The target is thioredoxin from Bacillaceae: MQEIDNKSAGHELEEQNIGLTYIHTPFCGTCHLARKMLTTIEVMYNRELFKECNASLHPDLMKTYQIKSVPCLLVTHHGEIVEKIYAFHSVPFMYDKLSEYVKK

The starting binder is a nanobody of 122 residues: QVQLQESGGGSVQAGGSLTLSCAASGYTGIVENSGWFRQAPGKENEGVAAIDESLGSTTYADSVKGRFTISRDNAKDTVYLRMNSLKPEDTAIYYCASEEDTEDGWGVLLYWGQGTQVTVSS

Folding the sequences together gives this model.
Amino acid sequence: MQEIDNKSAGHELEEQNIGLTYIHTPFCGTCHLARKMLTTIEVMYNRELFKECNASLHPDLMKTYQIKSVPCLLVTHHGEIVEKIYAFHSVPFMYDKLSEYVKK
Amino acid sequence: QVQLQESGGGSVQAGGSLTLSCAASGYTGIVENSGWFRQAPGKENEGVAAIDESLGSTTYADSVKGRFTISRDNAKDTVYLRMNSLKPEDTAIYYCASEEDTEDGWGVLLYWGQGTQVTVSS
């Protein structure tokens, strides 16, 4: 899972057709579990799907997208919010939820 | 409503010391983590120090190891950054941040302070 570019995080999101950004902090325990679920999904699709963002380093981005808590999976379309996912119930749940954004 | 307020910034000569404080109010849950970040003129934000509130373990950026110490006074909801042997390259706006458990315990709520200026002269 590649980290979003710190210099141009906002512009990177605006350039993406569908953006899947995993928002976390390094010390959040449940963020570790959520990351593991998302990397499992990348294995299931056999491709990279997600960028990651350390929320602590990007307060302006968190304010722009109104991200109040982590873990969060932010879904964007050309930088506009489609969905903010805070509930990482299980791998099957997340796989089903992402199926409309990710072509097999 | 949670508020974080930094204090203790200012101007100091190279080799000097400062201690930053981050006073917090309004938490309703358990704080898991607190930390300090900085932004130098024309640069991206950089992590400086963090403390795991339950374990007391600390993490530091390589550029500050051995010179800076993060600590917390849980009775006062205050986090400190003691900065020794300051260098001109430590000049930045310093921000505190914290992570509070959500009500369901699944994640953490994020808070940031407004920042305090530290200027280190040659």

Numbering is sequential along each chain, not an antibody scheme. The structures and binding outcomes here are all computer predictions, and none has been measured.

The nanobody's N33 (CDR1), A50 and T59 (both CDR2) gather around the target's loop residue F27. In CDR3, E99 hydrogen-bonds to target T25, W106 rests on target T30 and F88, and V108 and L110 pair their backbones with target V70 and K68. Framework residues F37, N45 and W112 cover the target's helical patch of S56, L57, P59 and M62. Each trial mutates the working design, meaning the best binder so far.

V108 lies against target C28 and bonds to V70 through its backbone. What does V108T do to predicted affinity? It lowers it sharply, leaving no reliable pose. Threonine has nearly valine's shape but swaps a methyl for a hydroxyl, so this spot probably prefers a nonpolar group.

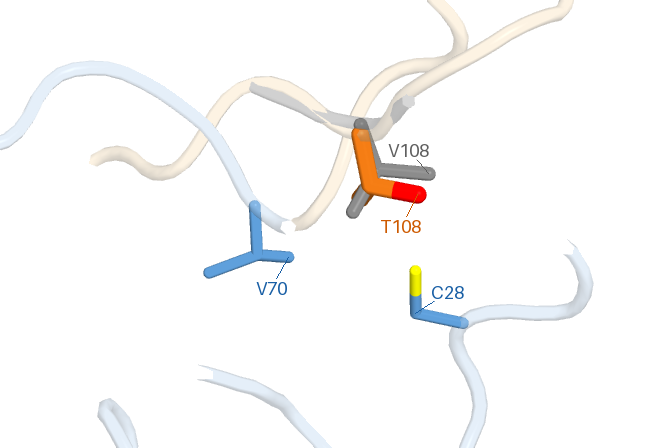
V108T near target C28 and V70, with the old side chain gray, the new one orange and target residues blue. Throughout, dashed lines are the polar contacts of just the one model drawn; the text follows the consensus of the predictions, so the two can differ.

G107R/V108P changes that valine and the glycine before it, which grazes target T30, V70 and P71. Is the variant predicted to bind more strongly or more weakly? Much more weakly, with no convincing placement. Proline lacks the backbone NH used in pairing, and arginine may crowd the glycine's space; either could be responsible.

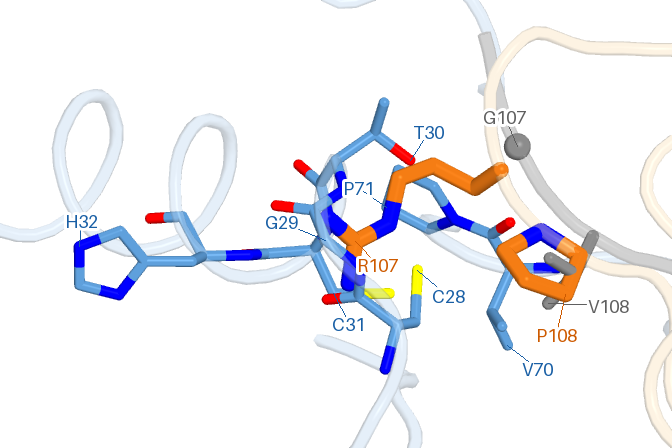
G107R/V108P overlaid on the earlier pose, with target C28, T30, V70 and P71.

Is the binder predicted to be worse after V108Q, which puts an amide where valine meets target C28? Yes, it is worse. Glutamine keeps both the C28 contact and the backbone bond to V70, so the contacts do not explain the loss. As with threonine, polarity may be the cost.

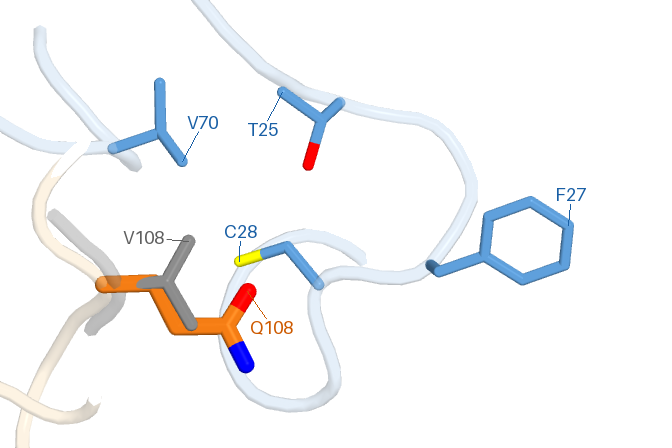
V108Q with target T25, F27, C28 and V70.

N33 touches target F27 and hydrogen-bonds to its backbone, while L110 pairs with target K68 and leans on V70. What is the likely effect of N33F/L110V? A large predicted loss, with no dependable pose. Phenylalanine gives up asparagine's hydrogen bond and valine has less reach than leucine, but their effects cannot be separated.

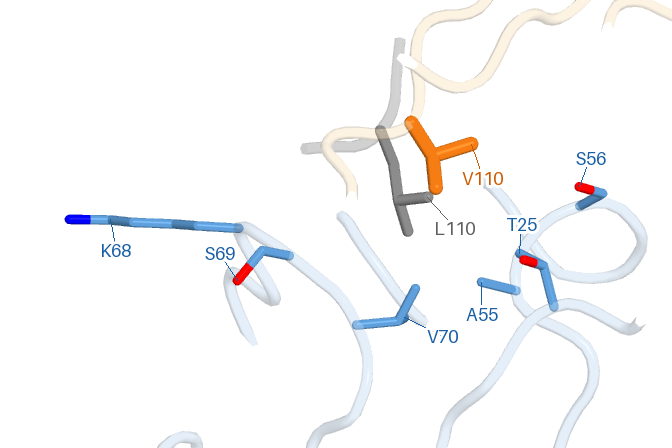
L110V with target A55, K68 and V70.

N33R/E99M replaces the side chains that hydrogen-bond to target F27 and T25. Does predicted binding go up, go down or stay flat? Far down, and the model cannot place the binder with confidence. Arginine may be too large beside F27, though methionine could share the blame.

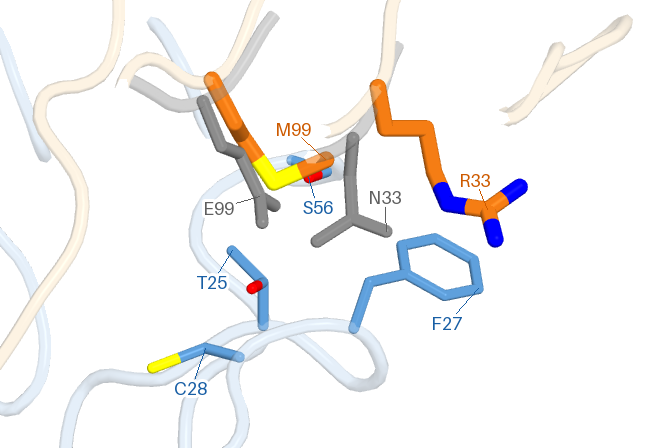
N33R/E99M with target T25, F27, C28 and S56.

What does E99F, trading the hydrogen bond to target T25 for an aromatic ring, do to predicted affinity? It raises it greatly, and the mutation joins the working design. F99 packs against target T25, F27 and S56, plausibly filling a space that suits a ring better than a charge. Binder F37 now reaches target F27, and Y95 reaches target P59, while N33 loses its hydrogen bond and E44 its contact with target K7.

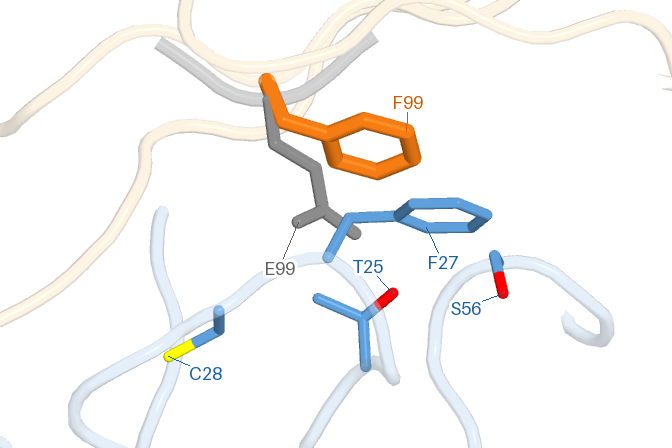
E99F with target T25, F27, C28 and S56.

W106 now touches target T30, L33, P71 and F88 and hydrogen-bonds to the backbone of Y86. L110 nestles among target A55, M62, K68 and V70. Should W106I/L110D make a stronger or a weaker binder? A far weaker one in the prediction, with no settled pose. Burying aspartate in leucine's largely nonpolar site is probably costly, and isoleucine may add to the damage.

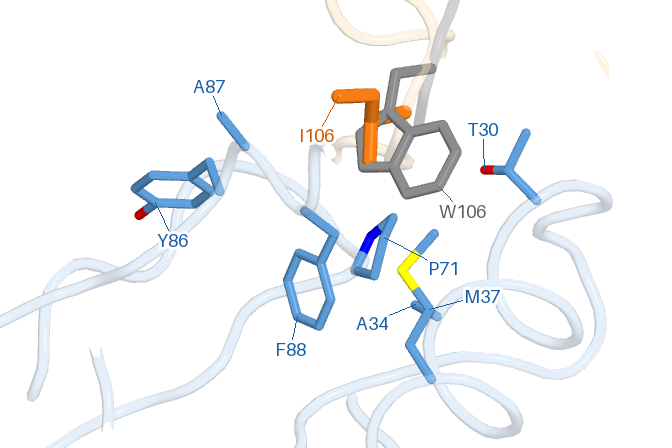
W106I overlaid on the earlier pose, with target T30, P71, Y86 and F88.

N33F/L110Q alters the residue resting on target F27 and the leucine beside target M62 and V70. Is predicted binding worse? Yes, much worse, and no trustworthy pose emerges. Glutamine brings polarity into a greasy site, but N33F also featured in an earlier loss and remains a suspect.

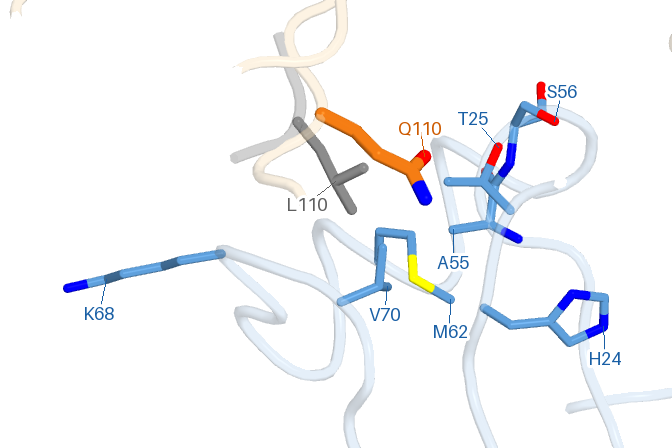
L110Q overlaid on the earlier pose, with target A55, M62, K68 and V70.

What is the likely effect of V108E/L110R, at the two residues that pair with target V70 and K68? A steep predicted loss, without a credible pose. Both nonpolar side chains become charged, and shedding their water to lie against the target would presumably be expensive.

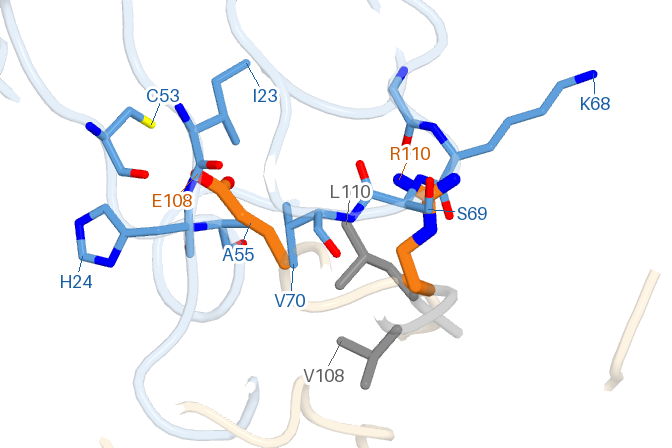
V108E/L110R overlaid on the earlier pose, with target A55, K68 and V70.

E32 in CDR1 only brushes target F27, as L109 does target K68 and S69. Is predicted binding up, down or flat after E32L/L109F? Down a long way, with the binder's position uncertain. Such faint contacts do not explain it; the mutations may disturb the shapes of the loops.

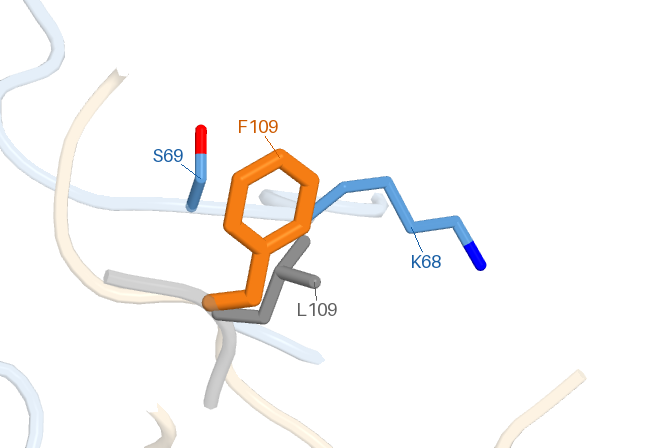
L109F with target K68 and S69.

G105 skims target T30, and L110 sits between target A55, M62, K68 and V70. What does G105H/L110F do to predicted affinity? It cuts it severely, and no firm pose is found. The ring may overfill leucine's site, or CDR3 may need glycine's flexibility.

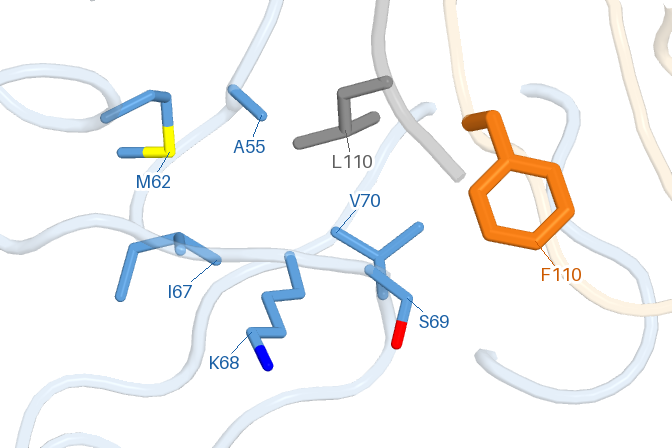
L110F with target A55, M62, K68 and V70.

G29 in CDR1 has no lasting target contact, whereas W106 spreads over target T30, L33, P71 and F88. Is G29N/W106R predicted to be stronger or weaker than the working design? Far weaker, with no reliable pose. Putting a charge on that mostly nonpolar patch seems the likelier cause, though this pair cannot show it.

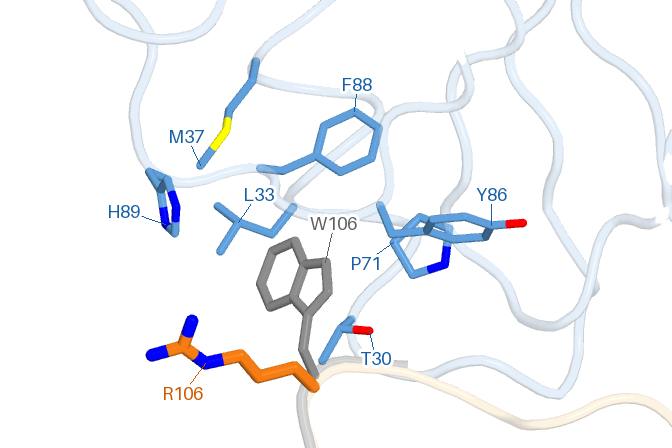
W106R with target T30, L33, P71, Y86, F88 and H89.

Is predicted binding worse when W106R alone replaces the tryptophan on that patch? Yes, far worse, again without a convincing pose. In this working design, arginine is enough to cause the loss without G29N.

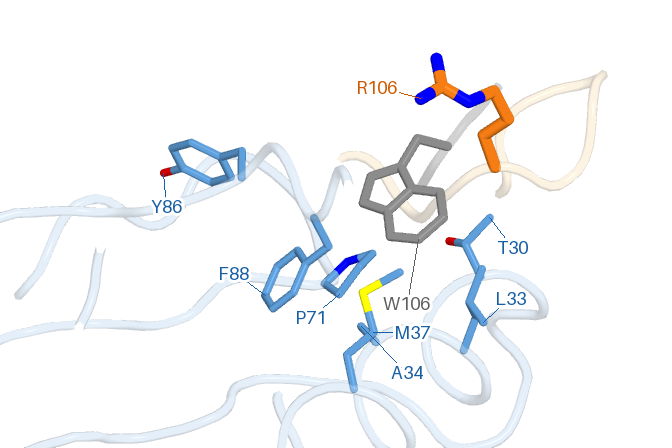
W106R with target T30, L33, P71, Y86 and F88.

What is the likely effect of W106L, a smaller nonpolar replacement for the ring beside target L33 and F88? No real change is predicted, and tryptophan stays. Leucine keeps only the backbone hydrogen bond to target T30, suggesting that the ring's packing and its bond to Y86 are dispensable.

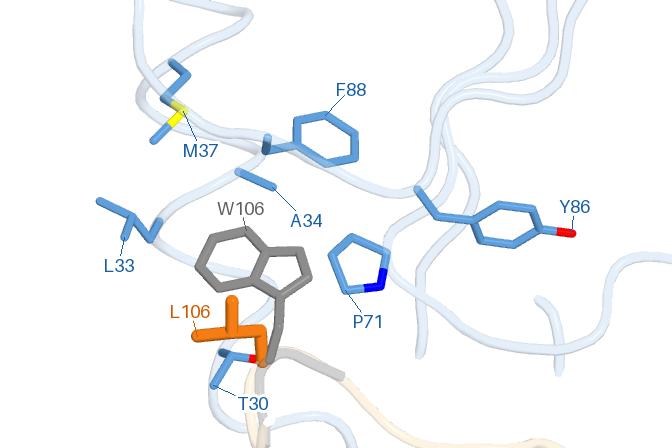
W106L with target T30, L33, P71, Y86 and F88.

N33 rests on target F27, and D52 in CDR2 makes no consistent target contact. Up, down or flat for predicted binding after N33A/D52R? Up, and both mutations are carried forward. A33 still touches F27, while R52 packs on it and hydrogen-bonds to the backbone of target P26. W106 loses contact with target P71 and F88. Alanine may make room for arginine's long reach, but neither mutation is tested alone.

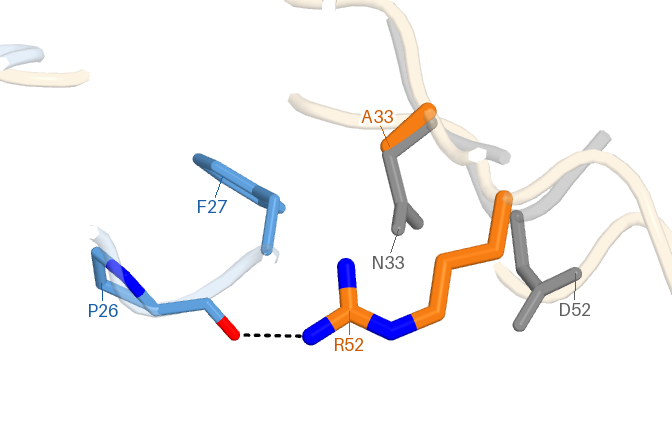
N33A/D52R with target P26 and F27.

R52K/G107F changes the arginine holding target P26 and F27, and the glycine lightly touching target C28, T30, V70 and P71. What does it do to predicted affinity? It lowers it greatly. K52 loses the hydrogen bond and scarcely reaches F27, and F107 lies against target Y86. Binder L110 and W112 gain target S69 and M62 respectively, but both lose A55, and W112 also loses S56. The loss could reflect lysine's weaker grip, a CDR3 displaced by the ring, or both.

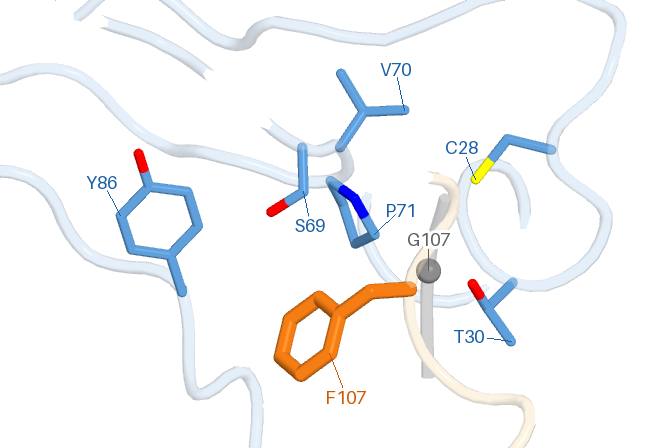
G107F with target C28, T30, V70, P71 and Y86.

E32 still only grazes target F27, and W106 now packs on just target T30 and L33, with a backbone bond to T30. Is E32A/W106R predicted to give a stronger or a weaker binder? A stronger one, which becomes the working design. A32 remains marginal, while R106 keeps the T30 bond and adds a hydrogen bond to target H89. Arginine was harmful here before, so its effect appears to depend on context. With position 106 already away from P71 and F88, a polar partner may be accessible, though E32A could also contribute.

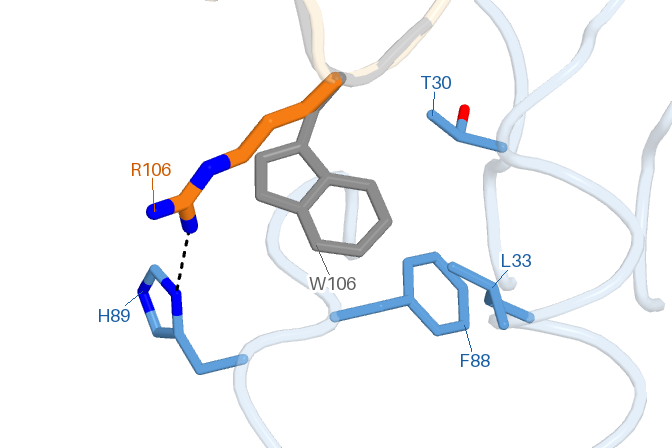
W106R with target T30, L33, F88 and H89.

The best design overall carries E32A/N33A/D52R/E99F/W106R. It has a confidently modelled interface and is predicted to bind far better than the start: QVQLQESGGGSVQAGGSLTLSCAASGYTGIVAASGWFRQAPGKENEGVAAIRESLGSTTYADSVKGRFTISRDNAKDTVYLRMNSLKPEDTAIYYCASFEDTEDGRGVLLYWGQGTQVTVSS

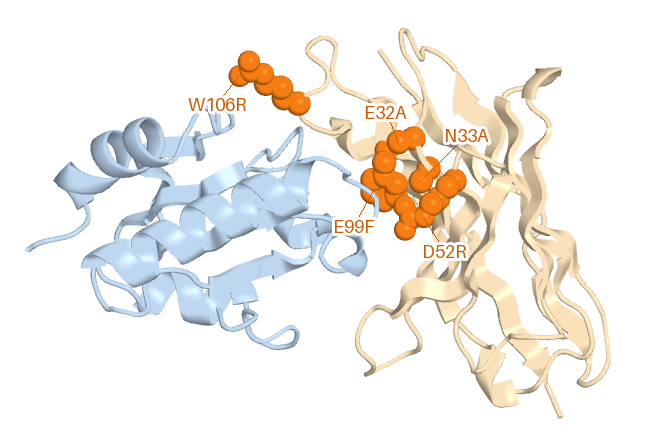
The whole final complex, with the target pale blue, the binder pale orange and side chains that differ from the start as orange spheres.

What does this target want from a binder? The predictions favor surrounding target F27, with phenylalanine at binder position 99, the clearest single gain, and a small residue at 33 alongside an arginine at 52 that reaches the backbone of target P26. They favor keeping nonpolar V108 and L110, whose backbones pair with target V70 and K68. Position 106 keeps its backbone bond to target T30 with tryptophan, leucine or arginine, but arginine is favored only alongside the changes at 32, 33 and 52. Binder F37, N45, Y95 and W112 cover the target's helical patch, although no trial tests them.

The predictions argue against polar side chains at 108. Bulky residues at 33, 105 or 107 and replacements for L110 also look risky, with the caveat that each was tried only together with another mutation.